# Side-chain swaps in an antibody Fv against a TfoX/Sxy family protein

The target was a TfoX/Sxy family protein from Paracoccaceae, or possibly one domain of it: MARAQPTEFVMHMLEALEPLGPITVTRLFGGWSMRLDGVQFGVVLGDTFYLCTDEAMRADLAAEGSVPFSYTRRKSGREVVIHRFYSLPEACLDDPDLALDWAQRAVDANRHRV

The starting binder was an antibody Fv: VH: QVQLQESGAELVRPGASVKLSCKASGYDSTWRYLNWVKQRPGQGLEWIGNINTGNGNTNYNQKFKDKATLTVDKSSNTAYIQLSSPTSEDSAVYYCTRPGTISSYWGQGTTLTVSA VL: DIQLTQSPALMSASPGEKVTMTCSASSSVGSTYWYQQKPRSSPKPWIYLADHLASGVPARFSGSGSGTSYSLTISSMEAEDAATYYCQQLYSSPLTFGGGTKLELK

Heavy- and light-chain residues carry the prefixes H: and L:, and target residues have none. Numbering runs sequentially along each chain.

The site centred on the target's helix from M11 to L20 and the loop and strand that follow, flanked by R3, D37 and a helix bearing D97, D101 and Q104. CDR-H3 gathered around E18, CDR-H1 reached D97 and D101, and the light chain met R3, T24 and D37. All structures and outcomes here are computed estimates that only experiments could confirm.

## H:N52R

H:N52, in CDR-H2, hydrogen-bonded to Q104. The arginine mutant ranked better and became the working design. Its longer side chain lay against Q104 and formed a salt bridge with D108, which probably outweighed the lost contact between H:T30 and D97.

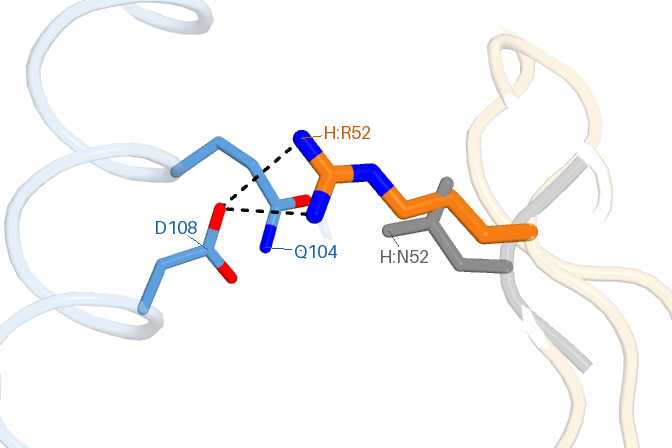
H:N52R, with the old side chain gray, the new one orange, and target residues Q104 and D108 blue. Here and below, any dashes link polar atoms that lie close in one sampled model; only those that persist from model to model count as bonds in the text.

## H:Y33V and L:G30V

Valines replaced H:Y33 in CDR-H1, which hydrogen-bonded to Q104 and R111, and L:G30 in CDR-L1, which grazed T26. The pair scored above the working design and was carried forward. H:V33 only brushed P19 through G21, while L:V30 rested against T26. H:R52 left Q104 and D108 for D37 and the L20 backbone, and H:R32 gained a salt bridge with D97. Removing the ring may have let the arginines resettle, though neither swap was tested alone.

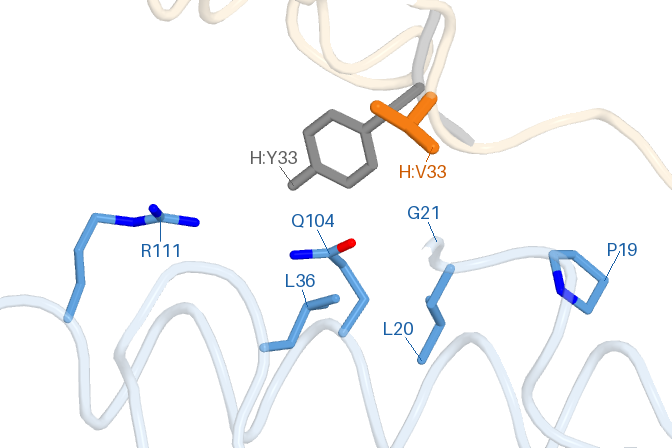
H:Y33V, shown with target residues P19, L20, G21, Q104 and R111.

## H:V33P

H:V33, lightly touching P19 through G21, became proline. This mutant ranked far worse and was dropped. No reliable binding pose emerged. Proline removes a backbone NH and restricts the chain, so it may have distorted the loop beside H:R32.

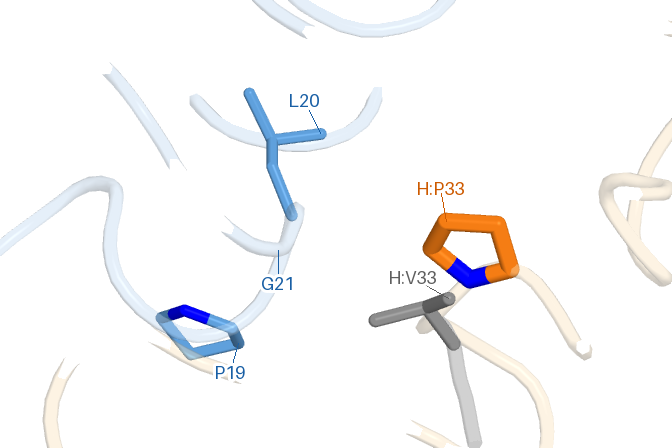
H:V33P beside target residues P19, L20 and G21.

## H:R32E and H:I102V

H:R32 paired backbones with P19, lay against P19, L20 and L100, and bridged to D97 and D101. H:I102, in CDR-H3, covered M11, L14 and E15, its backbone bonding to E18. Swapping them for glutamate and valine was predicted to be severely damaging, and the Fv could not be placed with confidence. Repulsion between glutamate and the two aspartates is plausible, but the smaller valine may have contributed.

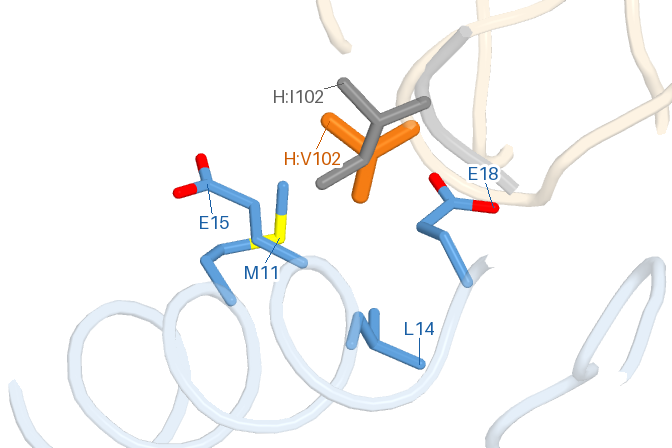
H:I102V with target residues M11, L14, E15 and E18.

## L:L90F

Phenylalanine replaced L:L90, which sat against P22 from CDR-L3. The swap was predicted to be tolerated, ranking about the same, and was not kept. The ring still met P22. New heavy-chain contacts with D108 and R111 perhaps offset packing lost at M11 and L14.

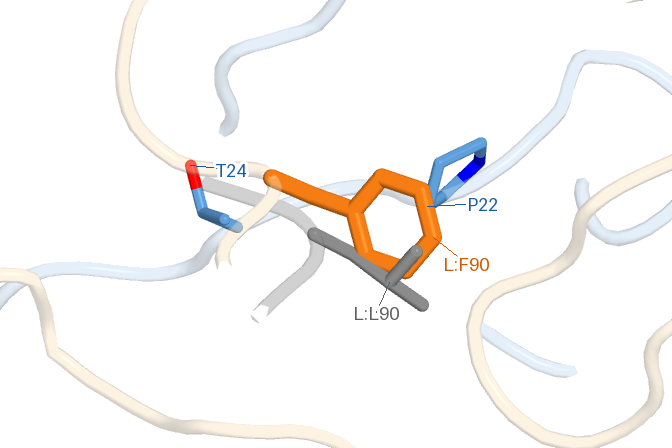
L:L90F near target residues P22 and T24.

## H:S29N and H:R32L

H:S29, which skimmed P19, D97 and L100, became asparagine, while leucine replaced H:R32, the partner of P19, D97 and D101. The mutant scored far below the working design. Neither new residue held a steady contact, H:W31 moved onto P19 and L20, and H:R52 lost D37. Losing arginine's reach and charge seems the likelier cause.

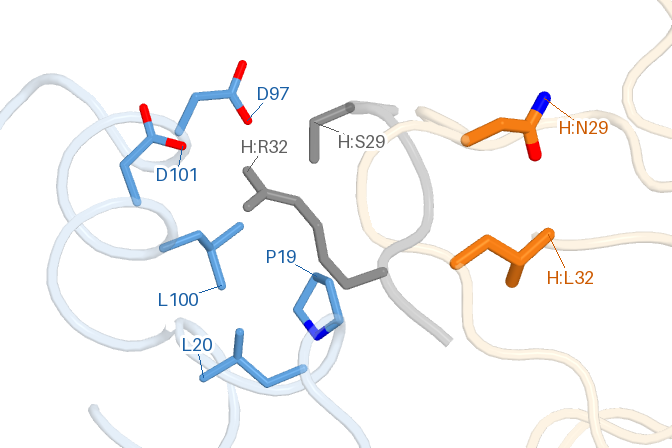
H:R32L and H:S29N with target residues P19, L20, D97, L100 and D101.

## H:R52G and H:S103R

Glycine replaced H:R52, which engaged D37 and the L20 backbone, and arginine replaced H:S103, whose backbone bonded to E18 from CDR-H3. Together they ranked worse. H:G52 made no lasting contact, whereas H:R103 kept the E18 bond and added a salt bridge with E15. That gain apparently failed to repay the loss in CDR-H2.

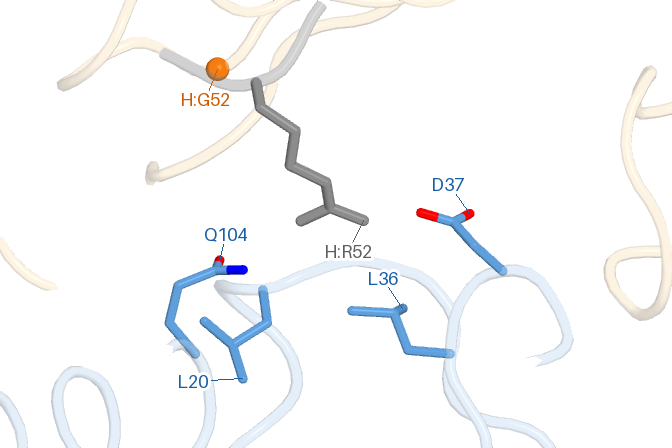
H:R52G with target residues L20, L36, D37 and Q104.

## H:R52L and H:I102Y

Here H:R52, bonded to L20 and D37, became leucine, and H:I102, lying on M11, L14 and E15, became tyrosine. The result ranked far worse, with no dependable pose to inspect. Leucine cannot make arginine's polar contacts, and tyrosine may have crowded the helix; either could be responsible.

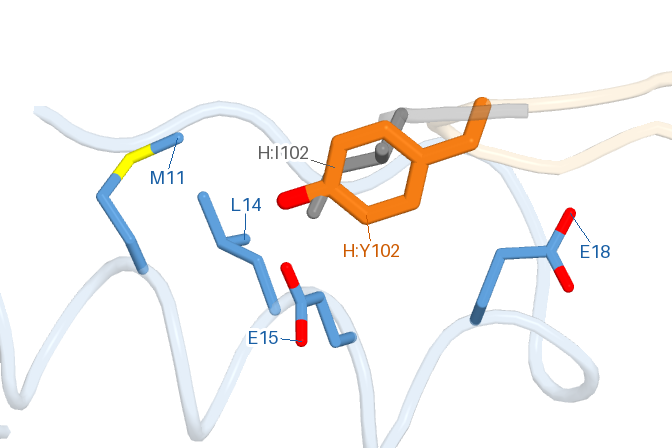
H:I102Y with target residues M11, L14, E15 and E18.

## H:R32L and L:D51W

Both original residues made salt bridges, H:R32 with D97 and D101, and L:D51, in CDR-L2, with R3. Their replacement by leucine and tryptophan was predicted to be highly damaging. The pose shifted, H:L32 had no stable partner, and L:W51 lay against R3 and Q5. Nonpolar bulk seemed a poor substitute for charge pairing. Every mutant lacking H:R32 fared badly, although each carried a second swap.

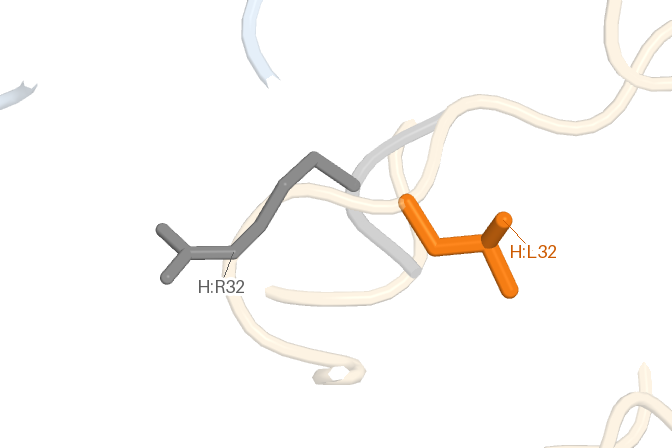
H:R32L, with the old binder laid onto the new pose.

## H:S103G

H:S103, which held E18 through its backbone, was trimmed to glycine. This single swap scored far below the working design. The backbone bond survived, so the contacts do not explain the drop. Glycine may have made the loop around E18 too flexible.

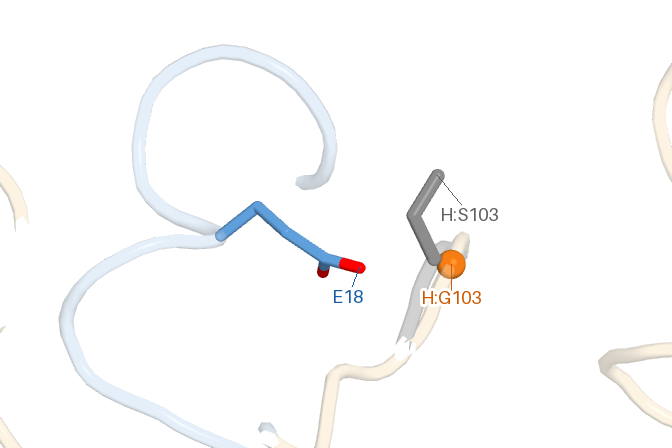
H:S103G beside target residue E18.

## H:I102L and L:L95Y

Leucine replaced H:I102 over M11, L14 and E15, and tyrosine replaced L:L95, a CDR-L3 residue without a consistent target contact. The combination was predicted to be advantageous and became the working design. H:L102 fitted against L14, E15 and E18, keeping its backbone bond, while L:Y95 reached P22 and D37. H:N59 bonded to D37 as H:R52 lost its salt bridge there, and the L:V30 backbone picked up R3. The tyrosine plausibly filled unused space, but the credit cannot be divided.

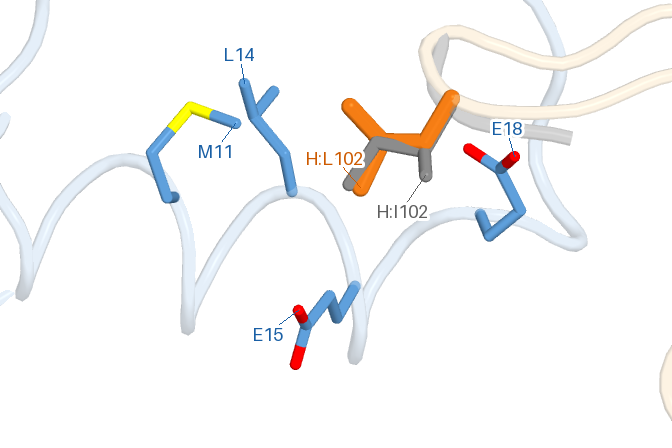
H:I102L with target residues M11, L14, E15 and E18.

## H:W31R and L:V30A

H:W31, in CDR-H1, only grazed P19, while L:V30 lay on T24 and T26 and bonded to R3. With arginine and alanine in their places, the mutant ranked far worse. H:R31 reached L100 and D101, but H:R32 lost its bonds to P19 and D97, and L:A30 scarcely reached the strand. Competition between adjacent arginines and thinner light-chain packing may both have hurt.

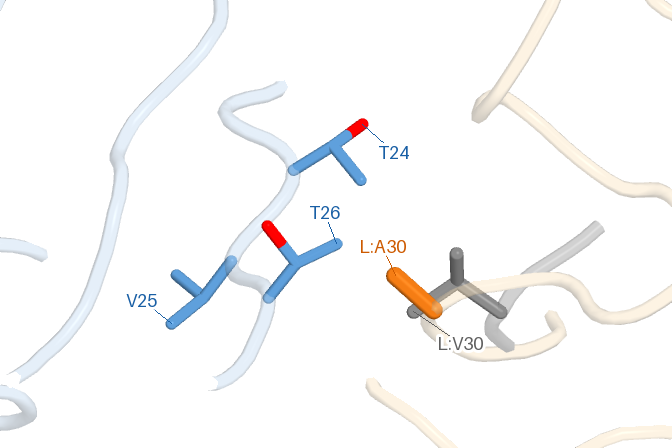
L:V30A near target residues T24, V25 and T26.

## H:W31R and H:G54R

Arginines replaced H:W31, at the edge of P19, and H:G54, which had no regular target partner in CDR-H2. The pair was predicted to be strongly damaging and gave no trustworthy pose. Positive charge crowded near H:R32 and H:R52 is one possible reason; a loop that needed glycine is another.

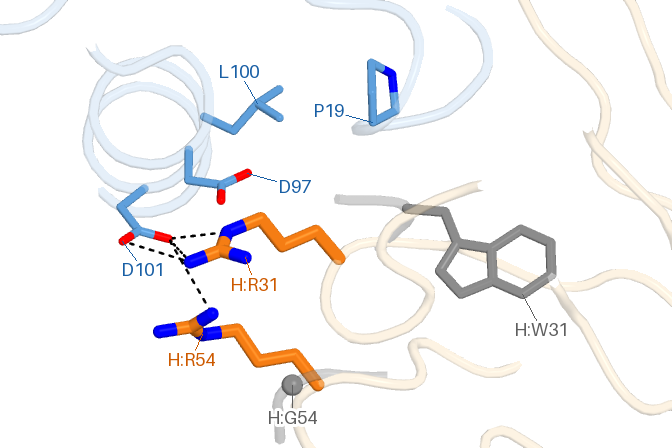
H:W31R and H:G54R with target residues P19, D97, L100 and D101.

## H:T30V and H:V33I

In CDR-H1, H:T30 rested on P19 and D97, and H:V33 brushed P19 through G21. Changing them to valine and isoleucine scored below the working design. H:V30 kept only a glancing touch on P19, and H:I33 gained nothing. D37 lost hydrogen bonds with H:N59 and L:S93 while gaining one with L:Y95. Threonine's hydroxyl may have suited its acidic neighbour, or isoleucine may have disturbed the D37 network.

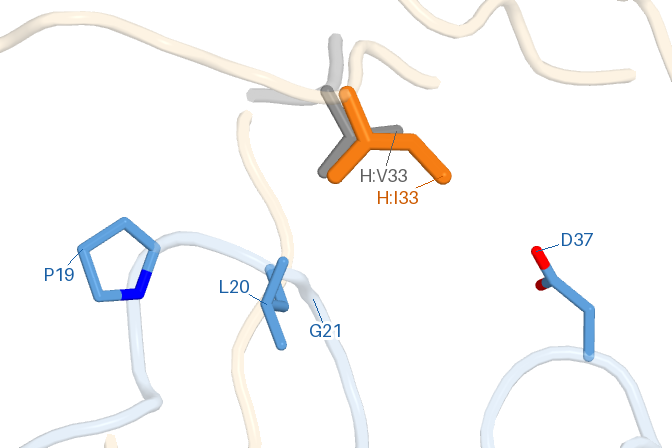
H:V33I with target residues P19, L20, G21 and D37.

## H:R98T

H:R98, in CDR-H3, hydrogen-bonded to the E18 backbone. Threonine ranked about level with it and was not adopted. H:T98 lost steady contact and H:P99 left P22, but H:W31 settled against E18 and P19, possibly compensating.

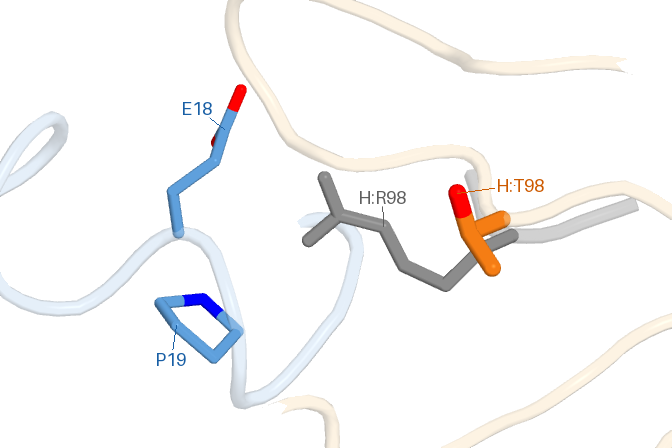
H:R98T near target residues E18 and P19.

## H:G100Y and L:S31D

Tyrosine replaced H:G100, which skirted E18, G21 and P22 from CDR-H3, and aspartate replaced L:S31, just within reach of R3 in CDR-L1. The mutant ranked worse and was set aside. H:Y100 pressed against E18, P19 and G21, and L:D31 formed a salt bridge with R3, yet H:P99 lost P22 and H:S103 lost its backbone bond to E18. The ring may have pushed CDR-H3 out of position.

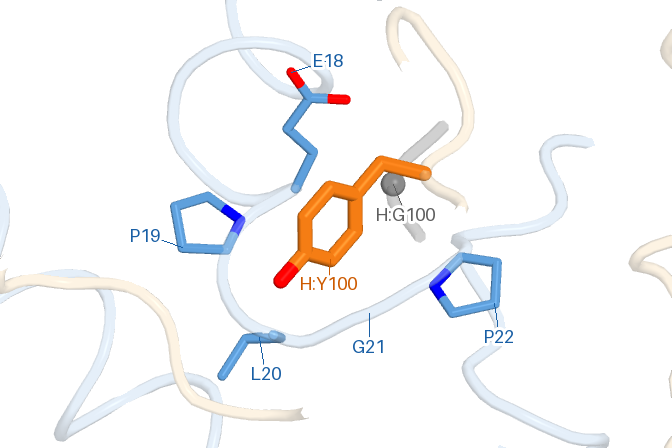
H:G100Y with target residues E18 through P22.

## The final design

The best design carried H:Y33V, H:N52R, H:I102L, L:G30V and L:L95Y, ranked far better than the start, and had a confidently predicted interface: VH: QVQLQESGAELVRPGASVKLSCKASGYDSTWRVLNWVKQRPGQGLEWIGNIRTGNGNTNYNQKFKDKATLTVDKSSNTAYIQLSSPTSEDSAVYYCTRPGTLSSYWGQGTTLTVSA VL: DIQLTQSPALMSASPGEKVTMTCSASSSVVSTYWYQQKPRSSPKPWIYLADHLASGVPARFSGSGSGTSYSLTISSMEAEDAATYYCQQLYSSPYTFGGGTKLELK

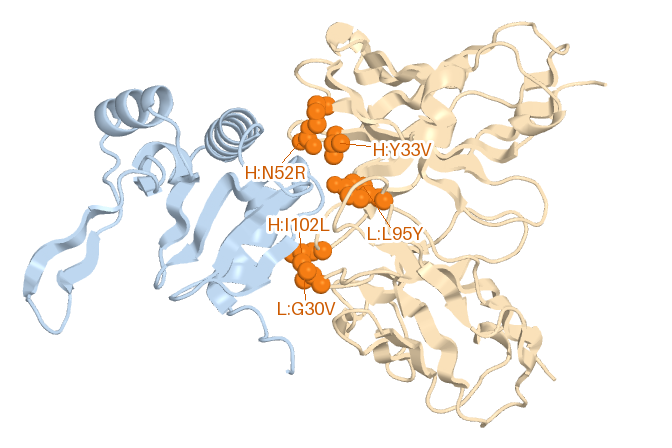
The final complex, with the target pale blue, the binder pale orange, and side chains that differ from the start as orange spheres.

## What this target wants

The predictions favored a CDR-H3 that offered E18 backbone hydrogen bonds from H:T101, H:L102 and H:S103, with an aliphatic side chain over L14 and E15. They also favored long, positive side chains, with H:R32 facing D97 and D101 and H:R52 reaching L20 and Q104. Compact H:V33, nonpolar L:V30 on the strand and aromatic L:Y95 against P22 and D37 belonged to the preferred combinations, though each arrived with another swap. L:D51 supplied the negative charge opposite R3.

There was some latitude at H:R98 and L:L90. The predictions argued against proline at H:V33 and glycine at H:S103 and, less certainly because the swaps were paired, against removing H:R32 or H:R52, putting arginine at H:W31, or adding bulky rings to CDR-H3. Even a new salt bridge was no assurance of better predicted binding when established contacts were lost.